# An antibody Fv against a RelE family toxin

The binder covers a patch of strands and flanking loops on a type II toxin-antitoxin system RelE family toxin from Methanocalculus. This surface mixes arginines with nonpolar side chains and includes the C-terminal tail of the sequence shown.

Target: MDLYEIHIRKSVEKDIANVPREHVSRILNAVEDLMQNPVPHSARKLSGSVSIYRIRVGEYRILYEVCHEKKQITVVFVRHRRTAYRGF

Starting Fv: VH: QVQLVESGAEVKKPGSSVKVSCKASGGIDEDFALSWVRQAPGQGPEWMGGIIPLEGITKYAPKFQGRVTITADDFAGTVYMELSSLRSEDTAMYYCAKILNPWIDFAMDVWGKGTTVTVSS VL: QSVLTQPPSVSAAPGQKVTISCSGSSSNIGILIVSWYQQLPGTAPKLLIYDSSSRPSGIPDRFSGSKSGTSATLGITGLQTGDEADYYCGTLDASLGDAYVFGGGTKLTVL

Folding the sequences together gives this model.
Amino acid sequence: MDLYEIHIRKSVEKDIANVPREHVSRILNAVEDLMQNPVPHSARKLSGSVSIYRIRVGEYRILYEVCHEKKQITVVFVRHRRTAYRGF
Amino acid sequence: QVQLVESGAEVKKPGSSVKVSCKASGGIDEDFALSWVRQAPGQGPEWMGGIIPLEGITKYAPKFQGRVTITADDFAGTVYMELSSLRSEDTAMYYCAKILNPWIDFAMDVWGKGTTVTVSS
Amino acid sequence: QSVLTQPPSVSAAPGQKVTISCSGSSSNIGILIVSWYQQLPGTAPKLLIYDSSSRPSGIPDRFSGSKSGTSATLGITGLQTGDEADYYCGTLDASLGDAYVFGGGTKLTVL
Repeated sequence: MDLYEIHIRKSVEKDIANVPREHVSRILNAVEDLMQNPVPHSARKLSGSVSIYRIRVGEYRILYEVCHEKKQITVVFVRHRRTAYRGF
Repeated sequence: QVQLVESGAEVKKPGSSVKVSCKASGGIDEDFALSWVRQAPGQGPEWMGGIIPLEGITKYAPKFQGRVTITADDFAGTVYMELSSLRSEDTAMYYCAKILNPWIDFAMDVWGKGTTVTVSS
Repeated sequence: QSVLTQPPSVSAAPGQKVTISCSGSSSNIGILIVSWYQQLPGTAPKLLIYDSSSRPSGIPDRFSGSKSGTSATLGITGLQTGDEADYYCGTLDASLGDAYVFGGGTKLTVL
């Protein structure tokens, strides 16, 4: 079984704590699903990046980085669409 | 690869407004983000603001807050910039420029050819 | 006064190397990534460097970017007469509410 290991930074723990409780389980499930499929059909690679992707869960955006060599996923942030974009 | 085409050159009187359009060939997707940048004669470029059309999100440079409005028509694939209360110092070349990705890198990788707005009495 | 300070001009002979500096602060270059733009006479700016050191497709490797502390540097080797242009650095600035700012520009002359 070729599962990817999920790494979550301390800053992402704060991001999740700011998510209303009724949405947390869907976000955690979507992140967990990346273990089996790090680049699902709904994922988009960020232009200009080597391996940074984003997925959408309702009004939330999850940014993550994939390292295929180490079988690792690092979650970069979990934010509401209104606060997810730099410079906006 | 998207191409950006601004509307034609305009001559305006002080105190009036101008609205410049920018058509994005290939359409606007959910991660598409666009800047407006102006450049007065002999000066460097100056960022005015930007938009992420499908998220409905805009941002304005502090210098232009209150005078600039950026909107989009997602169906037409067109972004608009309106600058009000025009003064002679608003005479410049105006560009639309695509933001590489609005998540982490605000570099502008595709530029229109620009359009001139001249403000004179 | 530009938030990002560049030398107004630099010059060098064909075949030589030149560097163009961009001095910022802890609110921009110190914590954020830097882009570089080339503007040939009569044309729109063109992206040369993104992510502080990456080149877009079609930009030759004689163009390089780096940053250290609150400063960034554009390097150009093997200078050609076609490199005569204005060069601008750019970044977001946290002290301006994450507005984008350009440097004042550097005119490169190839003698």

All structures here are predicted, and every verdict on binding is a computed judgment of the interface, not a measurement. Numbering is sequential along each chain. Binder residues are marked VH or VL, and all others belong to the target. Each mutant is compared with its parent, the best design so far.

## The CDR3 loops at the target's tail

What does VL D98P do?

Result: The mutant ranks better and becomes the parent. In CDR-L3, VL Asp98 forms a salt bridge with target Arg86, whereas the proline packs against Gly87. A rigid ring may suit the exposed backbone of a glycine well enough to outweigh the lost charge pair.

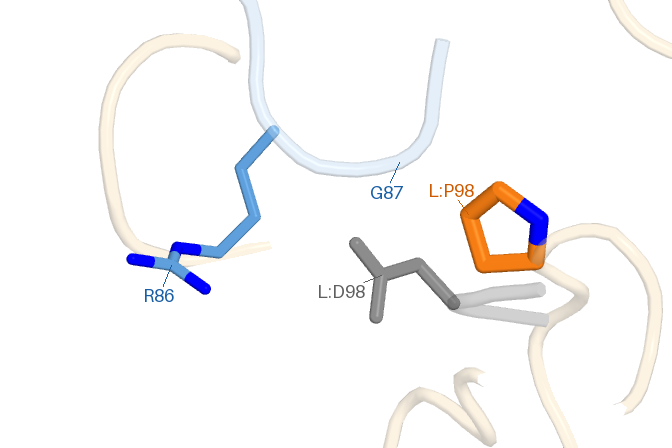
VL D98P beside target Arg86 and Gly87, with the old side chain gray, the new one orange and target residues blue. Only one of the repeated predictions is pictured each time, with dashes for its possible hydrogen bonds; some don't hold up in repeat predictions, and the text doesn't count them.

How does VH P102W fare?

Result: It scores far below the parent. VH Pro102, in CDR-H3, rests on target Tyr85 and shares a backbone hydrogen bond with Arg86. With tryptophan, the Fv cannot be placed reliably. The large ring may not fit, or the loop may need proline to hold its shape.

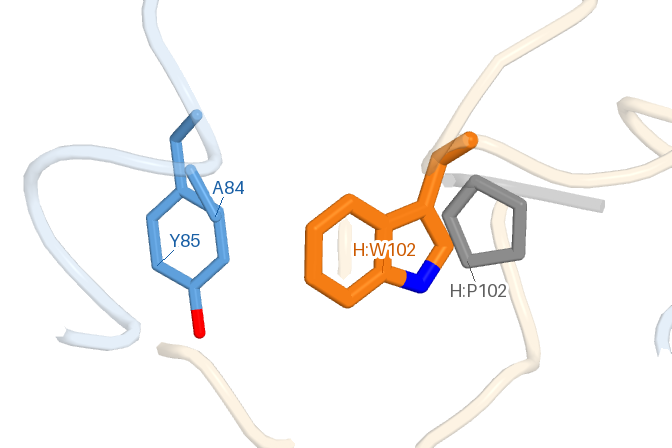
VH P102W with target Ala84 and Tyr85.

What about VH L100I+P102N?

Result: A much weaker binder is expected. In the parent, VH Leu100 lies against target Ser47 and Gly48 while VH Pro102 meets the tail. The mutant's position is too uncertain to read contacts from, and the two mutations cannot be judged separately.

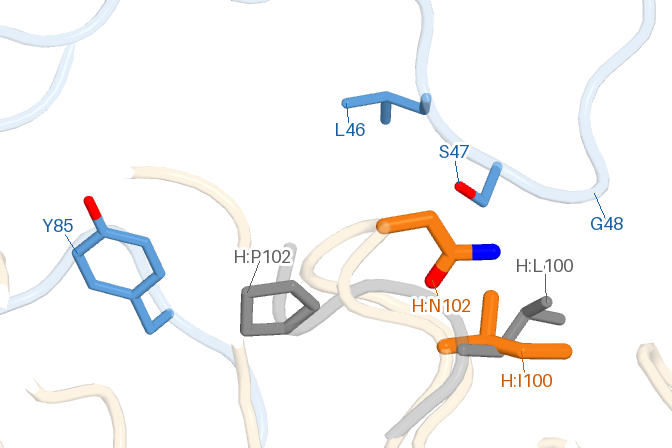
VH L100I+P102N laid onto the parent's pose, with target Leu46, Ser47, Gly48 and Tyr85.

Where does VH I51S+P102L rank?

Result: It ranks far worse. VH Leu102 keeps both the Tyr85 packing and the backbone bond to Arg86, and VH residue 51 only grazes Phe88 before and after. The contacts do not explain the drop.

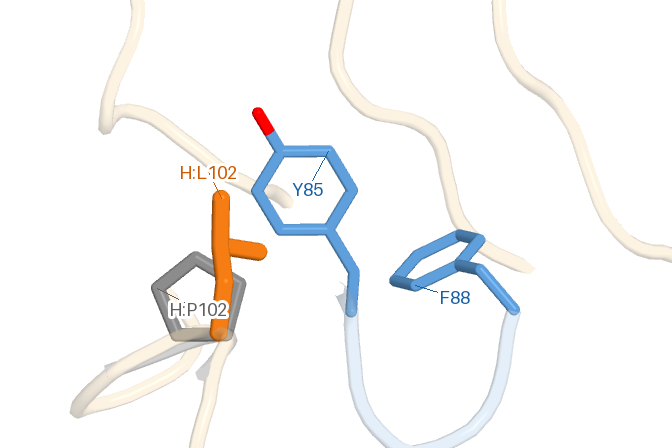
VH P102L with target Tyr85 and Phe88.

## The strand face and its rim

What follows from VH W103Y + VL A94G?

Result: The modelled interaction gets stronger, and both mutations are carried forward. Like the tryptophan, VH Tyr103 packs against target Leu46, Arg54, Arg61, Leu63, Phe77, Ala84 and Tyr85, and it adds a hydrogen bond to Arg54. A ring with a polar tip plausibly suits this partly nonpolar, partly charged site. VL residue 94 makes no lasting contact in either form, though an indirect contribution remains possible.

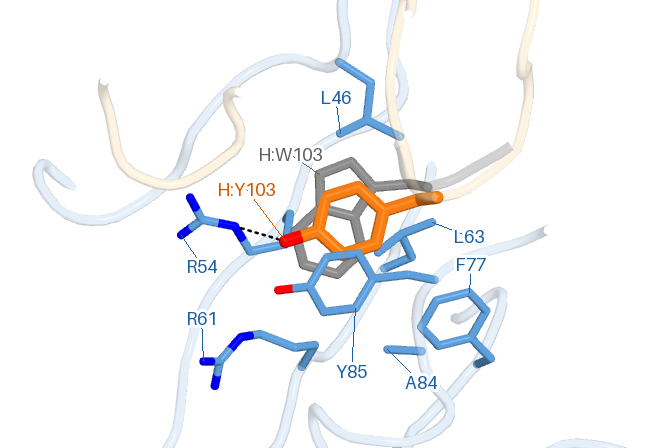
VH W103Y among target Leu46, Arg54, Arg61, Leu63, Phe77, Ala84 and Tyr85.

How does VH D31T+L100A compare?

Result: This pair scores far below the parent. VH residue 31 trades a salt bridge with target Arg54 for packing on Leu46. VH Ala100 only brushes Ser47, where leucine covered Ser47 and Gly48. VH Tyr103 gains a hydrogen bond to Tyr85, but VH Asn101, VH Ile104 and VL Tyr50 all lose contacts along the Leu46 to Gly48 loop. Both the missing charge and the loosened loop may matter.

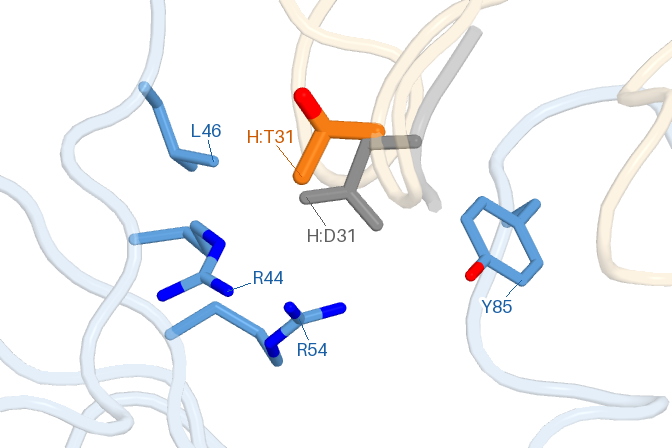
VH D31T with target Arg44, Leu46, Arg54 and Tyr85.

What is the effect of VH F106A + VL Y50F?

Result: The mutant ranks worse. VH Phe106 lies on target Gly87 and Phe88, while alanine makes no steady contact. VL Phe50 still touches Gly48 but lacks the hydroxyl that bonded to its backbone. VH Ile104 also leaves Leu46, although VH Tyr103 gains a bond to Tyr85. Either mutation could be responsible.

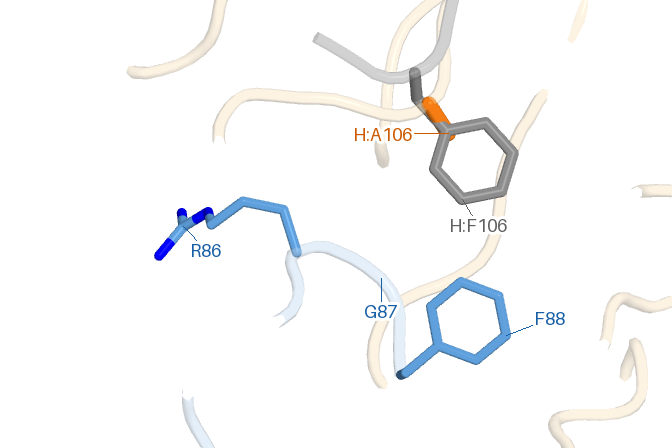
VH F106A with target Arg86, Gly87 and Phe88.

What happens with VH D29E+K59R+Y103L?

Result: The modelled interaction gets much weaker. VH Glu29 preserves the salt bridge to target Arg44, and VH Arg59 stays on Phe88 while adding a bond to its backbone. VH Leu103, however, loses Arg61, Leu63, Phe77 and the hydrogen bond to Arg54. A few contacts shift elsewhere too. Leucine's failure to fill the aromatic site is the likeliest cause, though it is not tested alone.

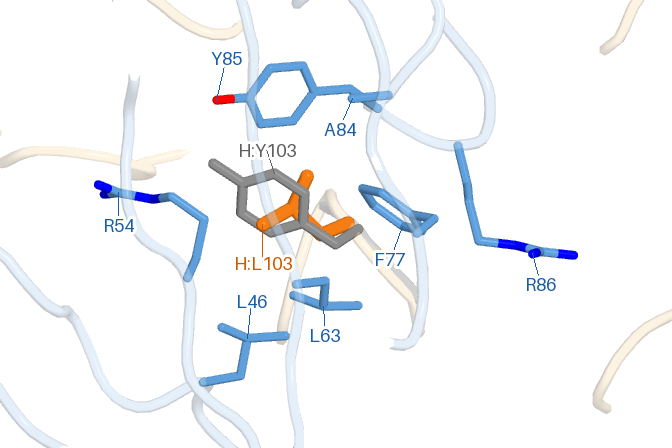
VH Y103L with target Leu46, Arg54, Leu63, Phe77 and Tyr85.

How does VH E55Y+F106N score?

Result: It scores about level with the parent and is not kept. VH Tyr55 replaces glutamate's salt bridges to target Arg61 and Arg81 with a hydrogen bond to Arg61, still packing against Arg81 and Tyr85. VH Asn106 gives up Gly87 and Phe88 for a bond to the Arg86 backbone. VH Tyr103 loses Arg54 and Arg61, but VH Glu30 makes new contacts with both, so gains and losses may cancel.

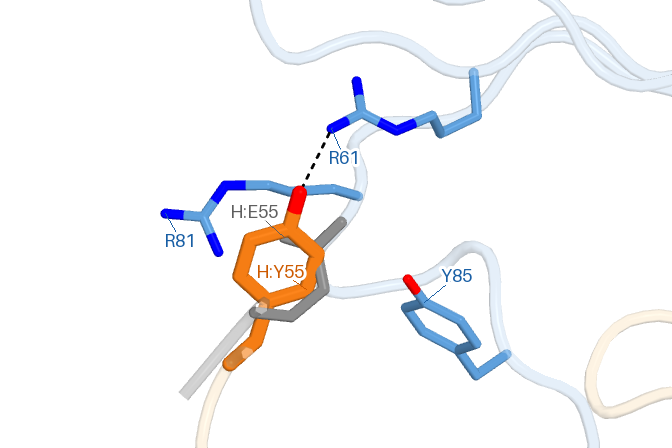
VH E55Y with target Arg61, Arg81 and Tyr85.

What comes of VH E30G+D31Y+G50F?

Result: It ranks far worse, with no dependable placement on the target. The mutations remove the carboxylates that pair VH Glu30 with Arg44, Arg54 and Arg56, and VH Asp31 with Arg54. They also add bulk at VH Gly50, which only skims Phe88. Lost charge pairing and crowding are both plausible causes.

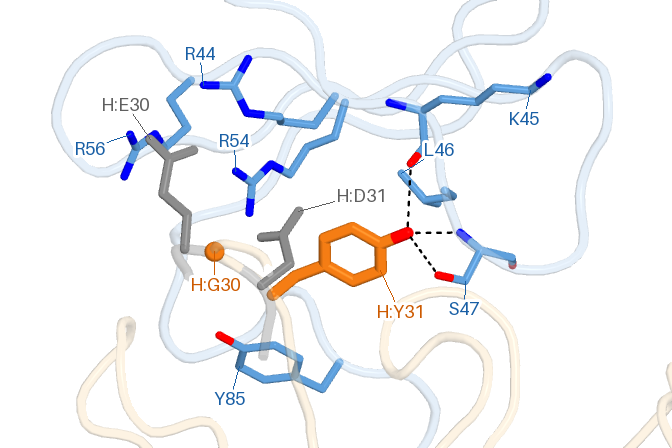
VH E30G+D31Y with target residues including Arg44, Arg54 and Arg56.

## Around target Leu46 and Arg86

What does VH I104L+F106S + VL L32D do?

Result: This mutant is expected to be a stronger binder and becomes the parent. Where isoleucine touched only target Leu46, VH Leu104 also reaches Ile52 and Leu63, perhaps because it branches farther from the backbone. VL Asp32 turns a glancing contact with Arg86 into a salt bridge. VH Ser106 surrenders the packing on Gly87 and Phe88 and hardly meets Arg86. The gain belongs to the combination.

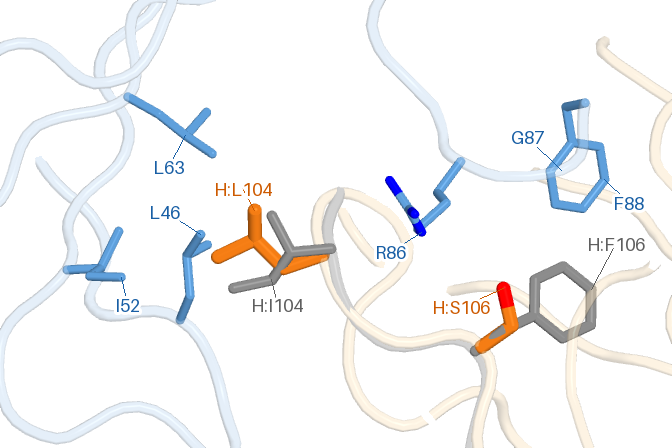
VH I104L+F106S with target Leu46, Ile52, Leu63, Arg86, Gly87 and Phe88.

How does VH N101F fare?

Result: It scores below the parent. VH Asn101 packs against target Leu46 and hydrogen bonds to the Ser47 backbone, whereas phenylalanine only rests on Gly48. VH Leu100 loses Ser47 and Gly48, and VH Leu104 loses Leu46, although VH Ser106 gains a bond to the Arg86 backbone. A small polar side chain seems to keep its neighbours seated on this target loop.

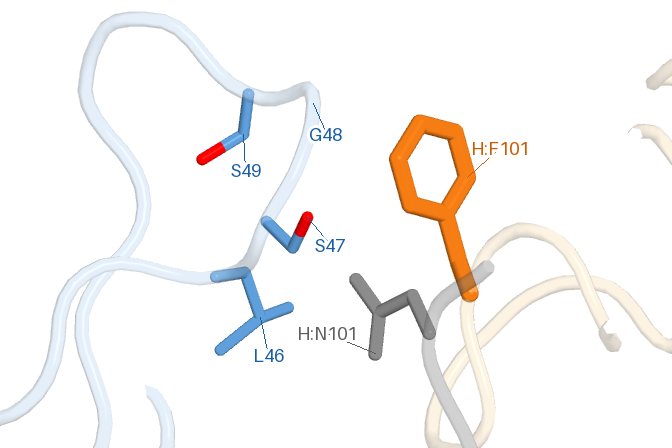
VH N101F with target Leu46, Ser47, Gly48 and Ser49.

Where does VH P102W+Y103G + VL P98T rank?

Result: It ranks far worse, and its binding position is unresolved. Glycine removes the ring that spans the strand face, and threonine replaces the proline on target Gly87. Since VH P102W was very damaging alone in an earlier parent, this says little about the other two mutations.

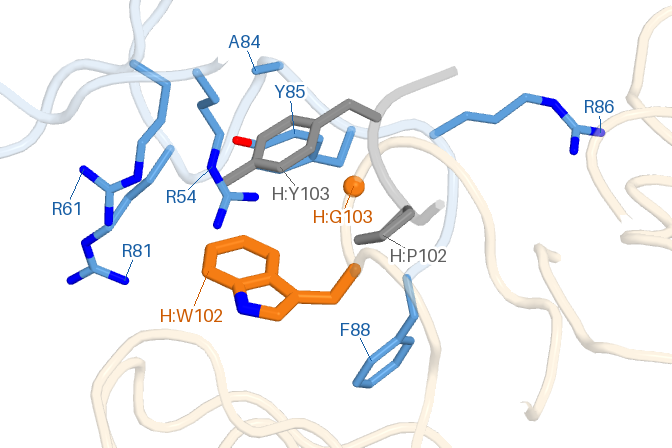
VH P102W+Y103G with target residues including Arg54, Arg61, Tyr85 and Arg86.

What about VH L104D + VL D32E?

Result: The modelled interaction becomes far weaker. VL Glu32 keeps the salt bridge to target Arg86. VH Asp104 abandons Leu46, Ile52 and Leu63 for a faint touch on Arg86, and contacts with Gly48 and Phe77 are lost elsewhere. The probable cost is putting a charge against a nonpolar patch.

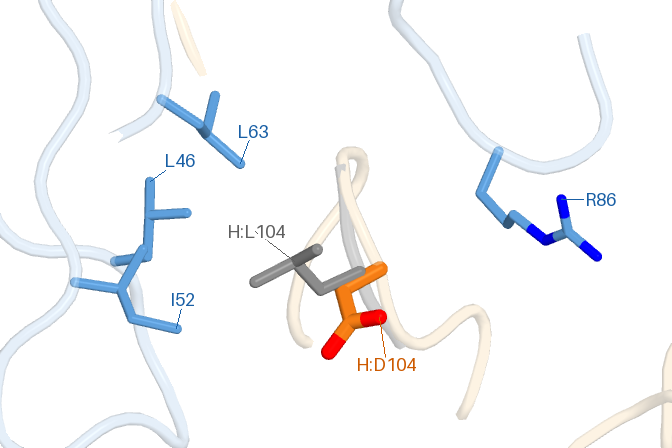
VH L104D with target Leu46, Ile52, Leu63 and Arg86.

How does VH G50W+L104D compare?

Result: It is expected to be a far weaker binder, and no trustworthy pose emerges. Aspartate again replaces the leucine on the nonpolar patch, while tryptophan may overfill the space at VH Gly50, near target Phe88.

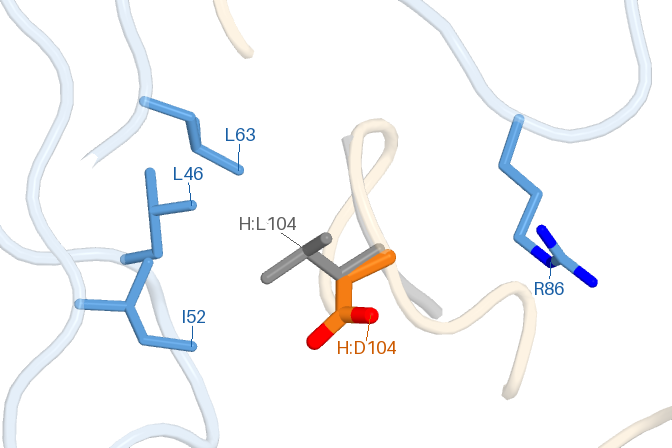
VH L104D shown near target Leu46, Ile52, Leu63 and Arg86.

What is the effect of VH S106F + VL D32A?

Result: The ranking is about unchanged, and the parent stays. VH Phe106 regains the packing on target Gly87 and Phe88 that serine lacks, while VL Ala32 loses the Arg86 salt bridge. These may be interchangeable ways of holding the tail.

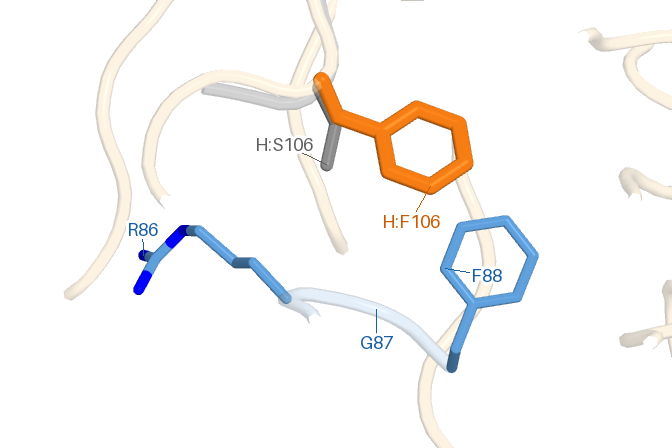
VH S106F with target Arg86, Gly87 and Phe88.

## The whole interface

The best design carries VH W103Y+I104L+F106S and VL L32D+A94G+D98P. It ranks far better than the start, and its interface is predicted with confidence.

Final Fv: VH: QVQLVESGAEVKKPGSSVKVSCKASGGIDEDFALSWVRQAPGQGPEWMGGIIPLEGITKYAPKFQGRVTITADDFAGTVYMELSSLRSEDTAMYYCAKILNPYLDSAMDVWGKGTTVTVSS VL: QSVLTQPPSVSAAPGQKVTISCSGSSSNIGIDIVSWYQQLPGTAPKLLIYDSSSRPSGIPDRFSGSKSGTSATLGITGLQTGDEADYYCGTLDGSLGPAYVFGGGTKLTVL

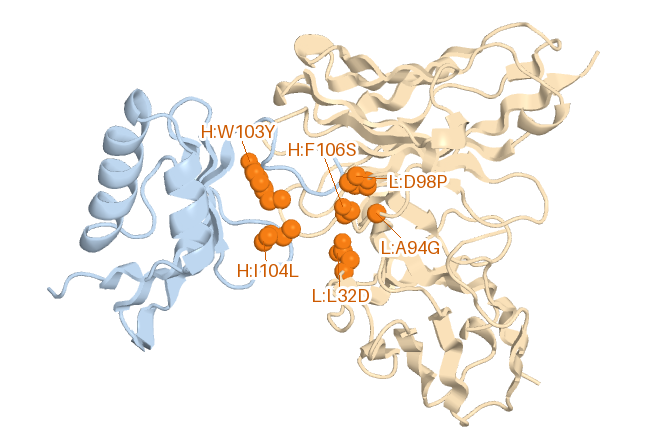
The final complex, with the target pale blue, the binder pale orange and side chains that differ from the start as orange spheres.

The predictions favor an interface built around CDR-H3. VH Pro102 sits against target Tyr85, an aromatic ring at VH 103 spans the strand face (tyrosine in the best design), and nonpolar VH Leu104 covers Leu46, Ile52 and Leu63. VH Leu100 and the small, polar VH Asn101 hold the loop around Ser47.

At the rim, they favor acidic CDR-H1 residues, VH 29 to 31, facing Arg44, Arg54 and Arg56. The tail suits VL Pro98 on Gly87, apparently with either an acid at VL 32 or phenylalanine at VH 106.

They argue against replacing VH Pro102 or putting phenylalanine at VH 101. On the less direct evidence of combined mutations, they also disfavor shrinking VH 100 or 103, an acid at VH 104, stripping the CDR-H1 acids and adding bulk at VH Gly50.